# Designing an antibody against a thioesterase domain

The target is a thioesterase domain-containing protein from candidate-phyla bacteria, possibly one domain of a longer chain.

Target sequence: MYLIRCYTPARVRGPAGAAHGGIVAAYLDEILGAAVVRATGRISVTGELTVRDVRPAPTETPLLGRGRLVADHGRYVDVEGSLEEFDAARVVATARGRFFPFATAGVTPGSAAS

Starting antibody Fv: VH: QVQLQHSGGGLEQPGGSLRISCAASGFSPNSGSSSWVRQAPGKGLQWVSTIYNRDDDTHYADSVRGRFTVSRDTSKNMVYLQMNSLRVEDTALYYCVKSVNYNSFWGQGTLVTVSS VL: DIQMTQSPATLSVSPGETVTLSCRASQSTFRGVAWYRHKAGQAPMILVSGSKPFESGAPARFSGSGYGTEFTLTITSLQSEDFAVYYCLQTYDDPSTFGQGTKVEVK

Co-folded model of the target and the binder:
Amino acid sequence: MYLIRCYTPARVRGPAGAAHGGIVAAYLDEILGAAVVRATGRISVTGELTVRDVRPAPTETPLLGRGRLVADHGRYVDVEGSLEEFDAARVVATARGRFFPFATAGVTPGSAAS
Amino acid sequence: QVQLQHSGGGLEQPGGSLRISCAASGFSPNSGSSSWVRQAPGKGLQWVSTIYNRDDDTHYADSVRGRFTVSRDTSKNMVYLQMNSLRVEDTALYYCVKSVNYNSFWGQGTLVTVSS
Amino acid sequence: DIQMTQSPATLSVSPGETVTLSCRASQSTFRGVAWYRHKAGQAPMILVSGSKPFESGAPARFSGSGYGTEFTLTITSLQSEDFAVYYCLQTYDDPSTFGQGTKVEVK
């Protein structure tokens, strides 16, 4: 399980005073991708991302992102996650995705990369 | 320090009304959520209602929807449950629950009895 | 509403035993559930919350596991205060819902 605290600044606010749906999707894409790195040690590209908006995501409010590897199919992995208000623990969006690992996340053994 | 103080409760007839209250201390008034949970004699726990403190969004169990109203007074850090059209099955010990930052805090409960 | 189904309904065990209680959600919660111990005459006590981003302060003998629809509470080395009723609670979807409870009683 990957967990990260997020904060949406006022500048991403749409007309209704909540974060734009595209910004919510971008946060979830990052959360799920980081969950792949945490679970597999590999960086990946997004193949598919499905986001369900449950309620308006507030701006200027601490949020919690959750990401979890669901299945590893070798060439791709399935992941799920959510974005929720931290203080109220209220879910604002959920996501599922298919990610394609392509490289080992940057681990440099005892040699410098300069 | 977090404290939850119940008030109200008592005996009422079917069809009657009663308001129970919970005073919270040690919380920011607009943080988290406030909820009511009840336990009828010989039964399990039932989540009755929730109000979210940032935006006053309210939710209810099906068995009380339309009869009970959860509300709050921010200036007094109070949460209320207005119970109308009371039924015998509403007889229970009612707990006030405050949830903030993935923690929950429980009062000791107040007894509501509905009988002829 | 998400339905929470607990099993078994009653469990008869001796002090010092290890037990596992089960809870199933009617649909995915995308996170773990909370577990409560309720002794008669006291307010319910939270033991474990799989929805918390960090560990709770509950005694170490309680551990929760699960995600989605299947959840367990494991109690190692049962103490005298652990003979009580246990509830799982989902807080993912409103309204929150409890399971019907599992009674843990002394054999």
């Amino acid at each position: 399980m990957y967990l990260i605290r997020c904060y949406t600044p006022a500048r991403v606010r749409g007309p209704a005073g909540a974060a734009h749906g595209g910004i919510v999707a971008a946060y979830l894409d990052e959360i799920l991708g980081a969950a792949v790195v945490r679970a597999t040690g590999r960086i990946s590209v997004t193949g598919e991302l499905t986001v369900r908006d449950v309620r308006p995501a507030p701006t200027e409010t601490p949020l919690l992102g959750r990401g979890r590897l669901v299945a590893d199919h070798g060439r791709y992995v399935d992941v799920e996650g959510s974005l929720e208000e931290f203080d109220a623990a209220r879910v604002v969006a959920t996501a599922r995705g298919r990610f394609f690992p392509f490289a080992t996340a940057g681990v440099t053994p005892g040699s410098a990369a300069s | 320090q977090v404290q939850l103080q119940h008030s109200g409760g008592g005996l009422e007839q079917p069809g009657g009304s009663l308001r129970i209250s919970c005073a919270a201390s040690g919380f920011s008034p607009n943080s988290g959520s406030s909820s009511w949970v009840r336990q009828a004699p010989g039964k399990g726990l039932q989540w009755v209602s929730t109000i979210y403190n940032r935006d006053d969004d309210t939710h209810y169990a099906d068995s009380v929807r339309g009869r009970f109203t959860v509300s709050r007074d921010t200036s007094k850090n109070m949460v209320y449950l207005q119970m109308n059209s009371l039924r015998v099955e509403d007889t229970a010990l009612y707990y006030c629950v405050k949830s903030v930052n993935y923690n929950s805090f429980w009062g000791q409960g107040t007894l509501v009895t509905v009988s002829s | 509403d998400i339905q929470m189904t607990q099993s078994p309904a009653t469990l008869s065990v001796s002090p010092g035993e290890t037990v596992t209680l089960s809870c199933r959600a009617s649909q995915s919660t995308f996170r773990g559930v909370a577990w409560y111990r309720h002794k008669a005459g006291q307010a319910p006590m939270i033991l474990v919350s799989g929805s918390k981003p960090f560990e709770s302060g509950a005694p170490a003998r309680f551990s929760g596991s699960g995600y989605g629809t299947e959840f367990t509470l494991t109690i190692t080395s049962l103490q005298s205060e652990d003979f009580a009723v246990y509830y799982c609670l989902q807080t993912y979807d409103d309204p929150s819902t409890f399971g019907q409870g599992t009674k843990v009683e002394v054999k």

Numbering runs sequentially along each chain. Antibody residues are marked heavy or light; the rest are the target's. The site spans several strands and a loop from Phe86 to Ala88, mixing charged and nonpolar side chains.

All structures and binding effects here are computed, not measured. Each trial modifies the parent, the best design so far.

## Trial 1

What does heavy Gly32→Ala + heavy Tyr52→Ile + light Phe30→Met do? The glycine grazes Asp87 and Ala88, the tyrosine packs against Ala88 and Arg90, and the phenylalanine against Glu80 and Thr94.

Prediction: The modelled interface deteriorates sharply, with no reliable pose. Losing two aromatic rings may contribute.

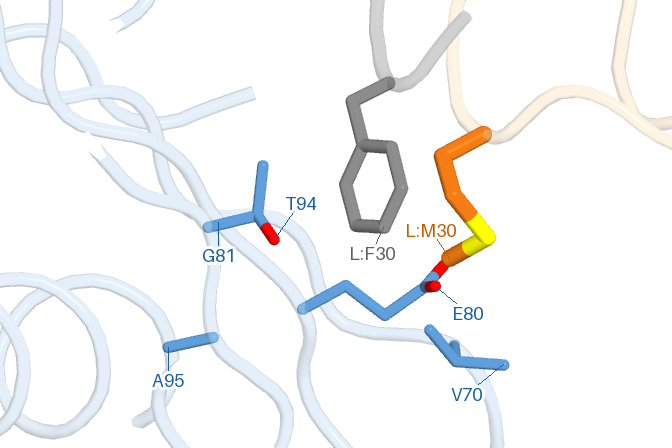
Light Phe30→Met overlaid on the parent's pose near Glu80 and Thr94, with the old side chain gray, the new orange and the target blue. These views use one predicted model apiece and draw its polar contacts as dashes; the discussion ignores those that don't recur across predictions.

## Trial 2

How does heavy Arg54→Gln + heavy Ser99→Lys + heavy Tyr102→Phe fare? The arginine touches Pro58 and pairs with Glu85, and the serine brushes Asp87. The tyrosine contacts Leu64, Phe86 and Ala89 and hydrogen-bonds to Glu84.

Prediction: Computed binding goes down steeply. Heavy Gln54 and Lys99 hardly reach the target, and heavy Phe102 keeps only Leu64 and Ala89. Losing both glutamate links probably outweighs a new backbone hydrogen bond from heavy Gly32 to Asp87.

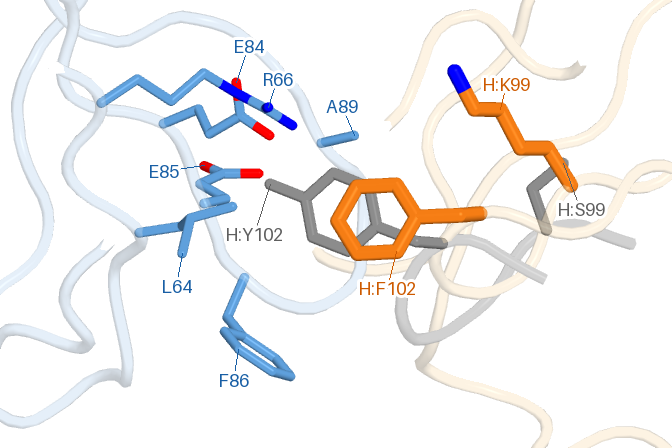
Heavy Tyr102→Phe and Ser99→Lys near Leu64, Glu84, Phe86 and Ala89.

## Trial 3

What about heavy Ser34→Met, in CDR-H1? This serine has no steady target contact.

Prediction: The predicted effect is strongly negative, and no dependable pose emerges. Contacts don't explain this; methionine might crowd the antibody's own loops.

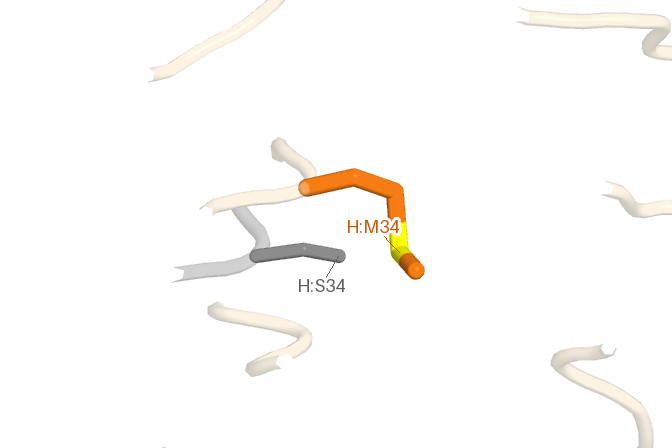
Heavy Ser34→Met, with no target residue close enough to draw.

## Trial 4

What follows from heavy Tyr52→Val? The CDR-H2 ring rests against Ala88 and Arg90.

Prediction: This substitution is predicted to weaken binding greatly, leaving the pose uncertain. Valine probably lacks the reach and flat face to cover that arginine.

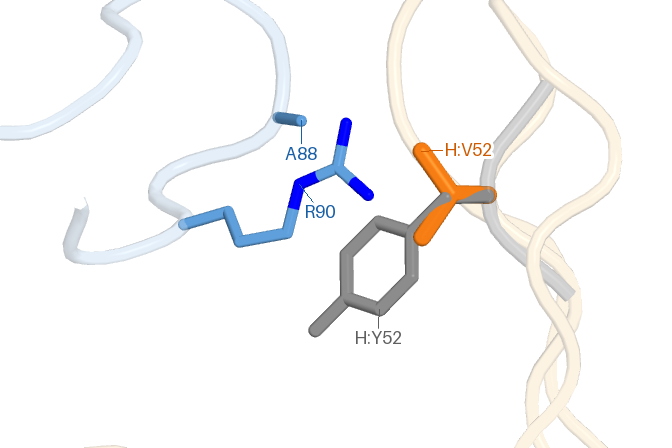
Heavy Tyr52→Val overlaid on the parent's pose beside Ala88 and Arg90.

## Trial 5

How does the site respond to heavy Asn101→Leu? This CDR-H3 asparagine lies against Phe86 and Asp87, with a backbone-to-backbone hydrogen bond to the latter.

Prediction: Computed binding plunges, and no pose is trustworthy. Leucine could make the same backbone bond, so perhaps its branched, nonpolar shape fits poorly.

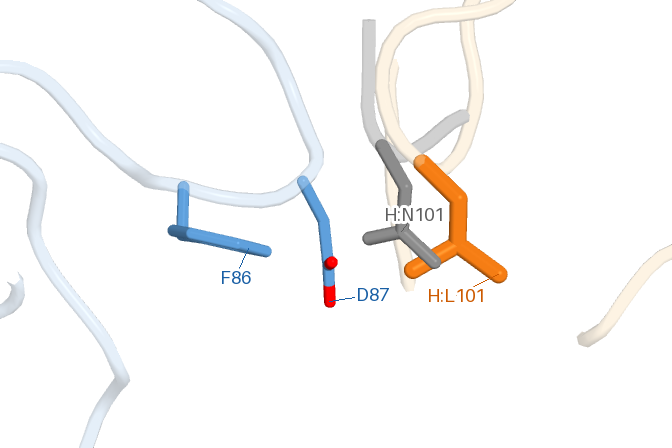
Heavy Asn101→Leu beside Phe86 and Asp87.

## Trial 6

Consider heavy Arg54→Ala + heavy Tyr102→His + light Lys52→Arg. The arginine pairs with Glu85, the tyrosine bonds to Glu84, and the lysine has no regular partner. What happens?

Prediction: The variant is predicted to bind far more weakly, without a settled pose. Alanine cannot form a salt bridge and histidine has a shorter reach, so either could matter.

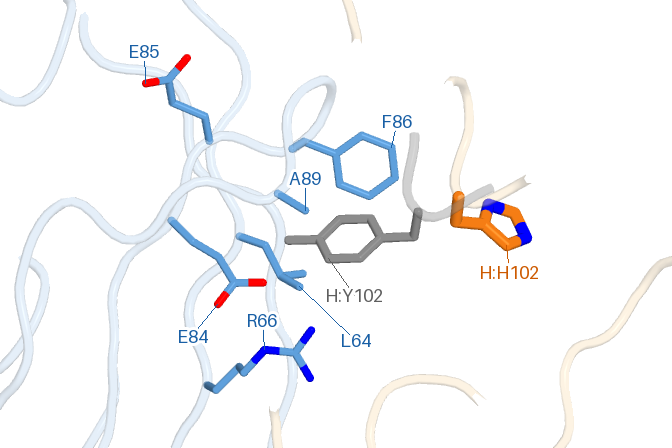
Heavy Tyr102→His overlaid on the parent's pose near Leu64, Glu84 and Phe86.

## Trial 7

What comes of heavy Tyr52→Gln + heavy Tyr102→Ile + light Ser51→Arg? The tyrosines flank the target's Phe86–Arg90 stretch, while the serine makes a backbone hydrogen bond to Arg66.

Prediction: The modelled interface deteriorates severely and cannot be placed reliably. Two rings disappear and a positive charge arrives near Arg66, all plausible costs.

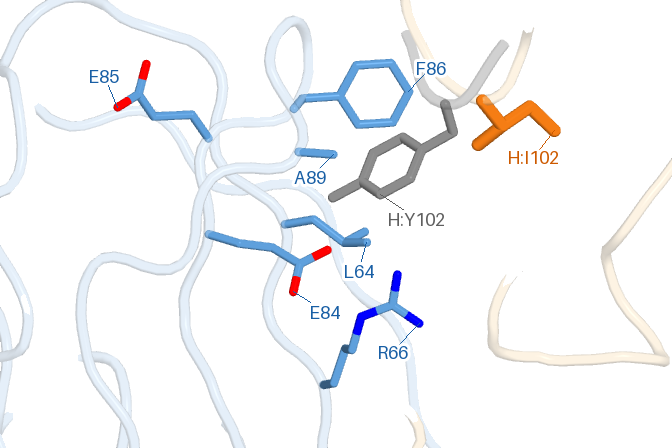
Heavy Tyr102→Ile overlaid on the parent's pose near Leu64, Glu84 and Phe86.

## Trial 8

Where does heavy Asp55→Tyr + heavy Asp57→Gln + light Gly50→Glu lead? Both aspartates form salt bridges with Arg90, the second also with Arg55. The glycine skims Arg66.

Prediction: Computed binding falls a long way, with no credible pose. Neutral replacements probably leave Arg90 uncompensated, although the new glutamate may also interfere.

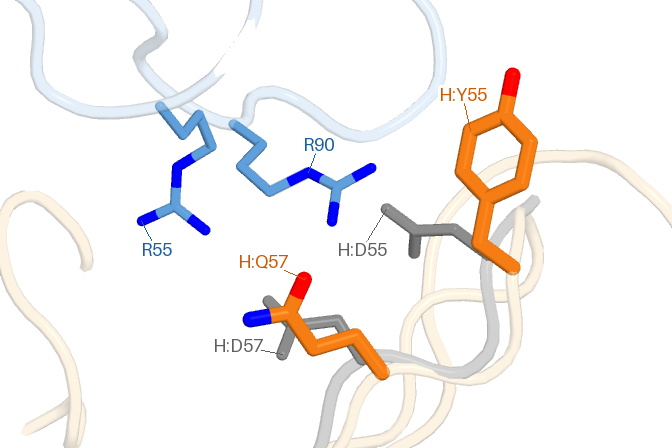
Heavy Asp55→Tyr and Asp57→Gln overlaid on the parent's pose near Arg55 and Arg90.

## Trial 9

What is the effect of heavy Arg54→Gln + heavy Tyr102→Asp + light Lys52→Val? The heavy residues engage Glu85 and Glu84 respectively; the lysine has no lasting contact.

Prediction: The predicted effect is very negative, and the pose is unresolved. Beyond the missing salt bridge, aspartate may repel Glu84 and suit Leu64 and Phe86 poorly.

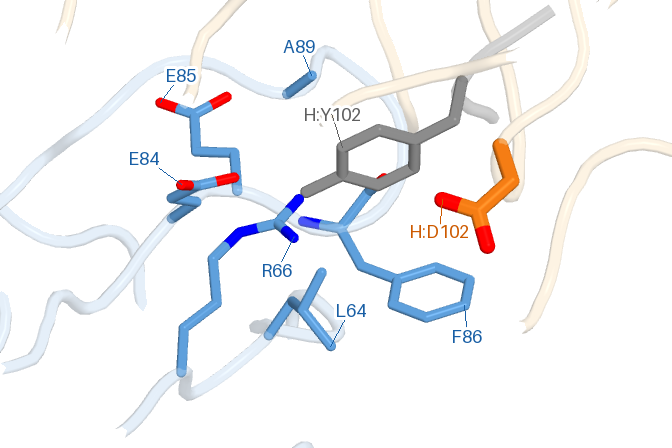
Heavy Tyr102→Asp near Leu64, Glu84 and Phe86.

## Trial 10

What does light Tyr92→Phe change? This CDR-L3 ring sits on Val91 and Thr94.

Prediction: The modelled interface improves, and this variant becomes the parent. Phenylalanine keeps both contacts. The hydroxyl had no hydrogen bond to the target, so removing it may avoid burying an unpaired polar group.

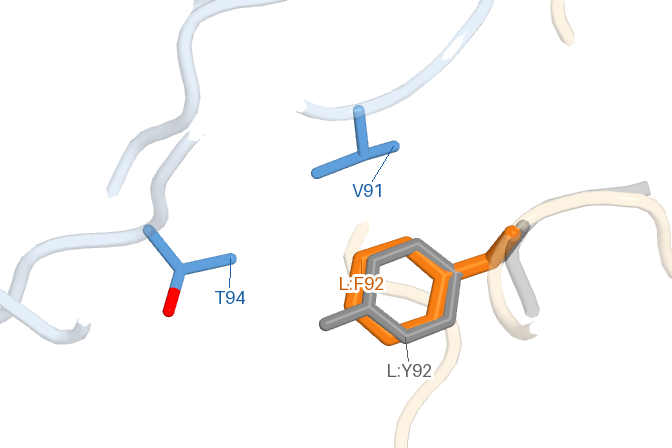
Light Tyr92→Phe beside Val91 and Thr94.

## Trial 11

And heavy Ser31→Asp + heavy Asp55→Tyr + heavy Asp57→Thr? The serine just reaches Asp87, and both aspartates pair with Arg90.

Prediction: Computed binding drops drastically, with no convincing pose. Arg90 again loses its acidic partners, and the added aspartate may repel Asp87.

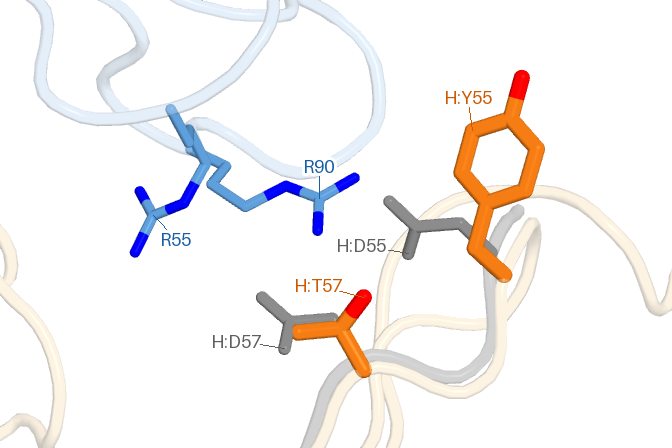
Heavy Asp55→Tyr and Asp57→Thr overlaid on the parent's pose near Arg55 and Arg90.

## Trial 12

How about heavy Asn53→Leu + light Arg31→Ser + light Gly32→Arg? Only the arginine has steady contacts: it pairs with Glu84, hydrogen-bonds to Ala89's backbone and lies against the like-charged Arg66.

Prediction: The combination is predicted to strengthen binding and becomes the parent. Light Arg32 takes over the Glu84 and Ala89 bonds and adds packing on Val91, though still near Arg66. Light Ser31 grazes Met1 and Arg66, heavy Leu53 makes no steady contact, and light Tyr67 trades Met1 for Val70. A better-placed arginine may explain the gain, but no substitution is tested alone.

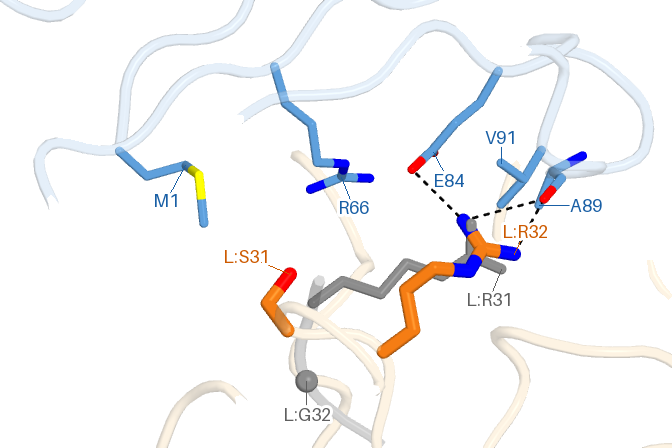
Light Arg31→Ser and Gly32→Arg near Arg66, Glu84, Ala89 and Val91.

## Trial 13

What happens with heavy Asn101→Ser? The asparagine touches Phe86 and bonds to Asp87 through the backbone.

Prediction: Computed binding is essentially unchanged, and the parent stays. Serine preserves both interactions, and heavy Gly32 adds a backbone bond to Asp87. The asparagine's side-chain amide appears dispensable.

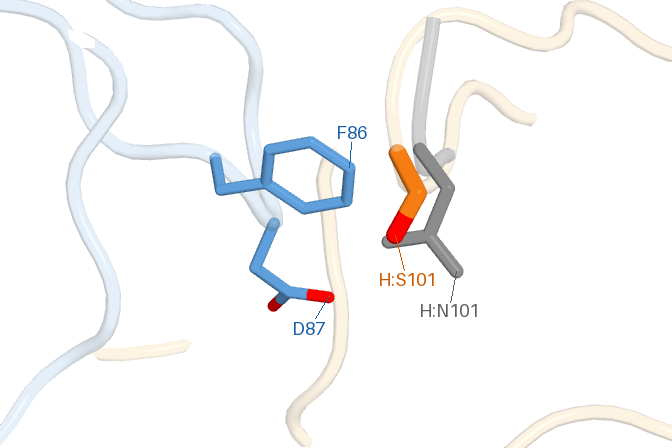
Heavy Asn101→Ser beside Phe86 and Asp87.

## Trial 14

How does heavy Tyr102→Ile + light Phe30→Leu + light Ser51→Met compare? The tyrosine contacts Leu64, Glu84, Phe86 and Ala89; the phenylalanine, Glu80 and Thr94; the serine, Arg66.

Prediction: The variant is predicted to bind more weakly. Heavy Ile102 merely brushes Arg66, and light Leu30 retains only Thr94. Light Met51 keeps the backbone bond and packs against Arg66, apparently too little compensation for two rings.

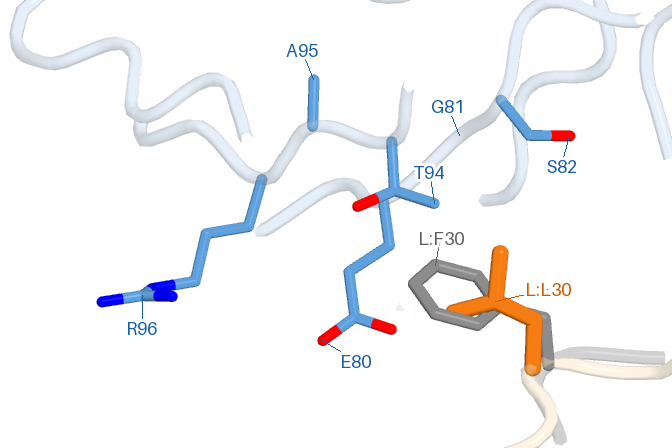
Light Phe30→Leu near Glu80 and Thr94.

## Trial 15

What results from heavy Asn101→Met + light Ser31→Phe + light Ser51→Asp? The asparagine meets Phe86 and Asp87, the first serine grazes Met1 and Arg66, and the second bonds to Arg66 through the backbone.

Prediction: The predicted effect is negative, so the parent stays. Both backbone bonds survive and light Phe31 packs against Met1 and Arg66, although light Tyr67 loses Val70. These contacts offer no clear explanation.

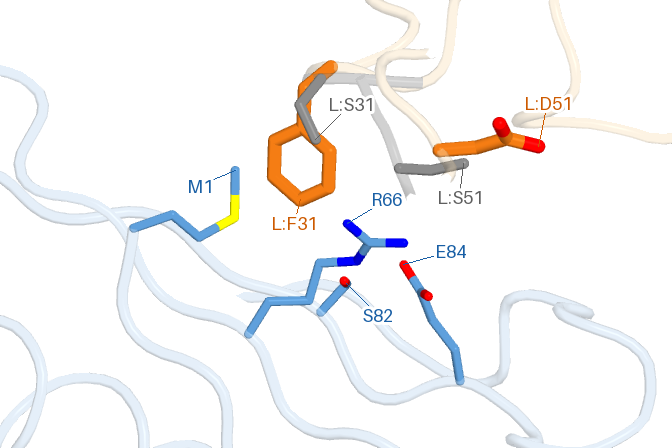
Light Ser31→Phe and Ser51→Asp near Met1 and Arg66.

## Trial 16

What about heavy Tyr102→Met + light Arg32→His + light Pro53→Phe? The tyrosine and arginine both engage Glu84 and Ala89, while the proline rests on Leu64.

Prediction: Computed binding goes down. Heavy Met102 keeps only Ala89, and light His32 replaces the Glu84 salt bridge with a hydrogen bond. Light Phe53 spreads across Leu3, Arg5, Leu64 and Phe86, but that extra packing seemingly cannot offset the losses.

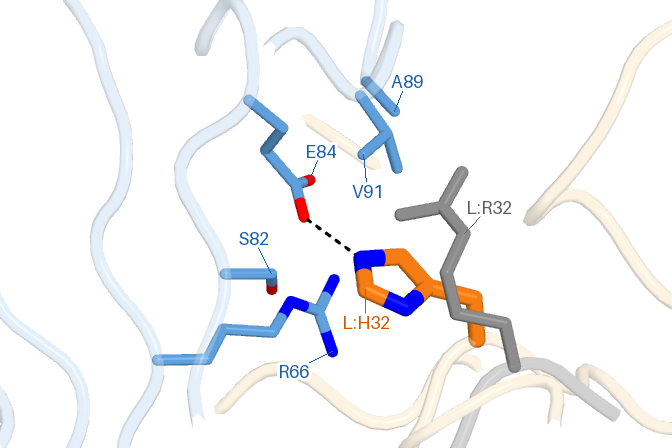
Light Arg32→His near Arg66, Glu84, Ala89 and Val91.

## What the predictions favor

The best design, from trial 12, carries heavy Asn53→Leu + light Arg31→Ser + light Gly32→Arg + light Tyr92→Phe. It has a confidently modelled interface and is predicted to bind much more tightly than the start.

Final sequence: VH: QVQLQHSGGGLEQPGGSLRISCAASGFSPNSGSSSWVRQAPGKGLQWVSTIYLRDDDTHYADSVRGRFTVSRDTSKNMVYLQMNSLRVEDTALYYCVKSVNYNSFWGQGTLVTVSS VL: DIQMTQSPATLSVSPGETVTLSCRASQSTFSRVAWYRHKAGQAPMILVSGSKPFESGAPARFSGSGYGTEFTLTITSLQSEDFAVYYCLQTFDDPSTFGQGTKVEVK

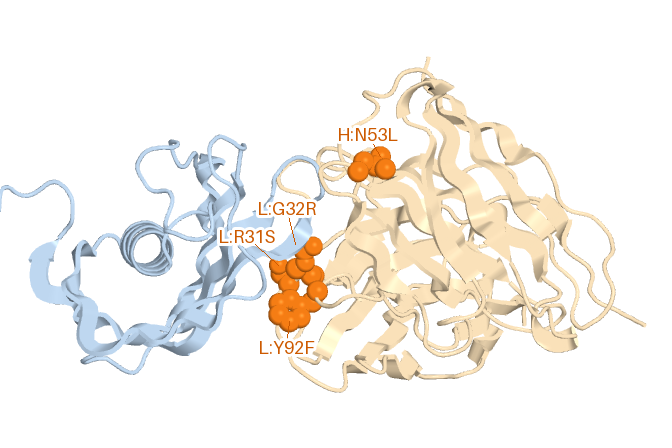
The final complex, with the target pale blue, the antibody pale orange and substituted side chains as orange spheres.

The predictions favor aromatic rings at heavy 52, against Ala88 and Arg90, and at light 92, where phenylalanine beats tyrosine over Val91 and Thr94. At heavy 101, asparagine or serine serves the backbone bond to Asp87.

Evidence from combined substitutions is less certain. It supports heavy Tyr102 for packing and bonding to Glu84, light Phe30 over Glu80 and Thr94, and complementary charges: heavy Asp55 and Asp57 for Arg90, heavy Arg54 for Glu85, and light Arg32 for Glu84.

The models argue against valine at heavy 52, methionine at heavy 34, leucine at heavy 101, and giving up salt bridges for extra packing.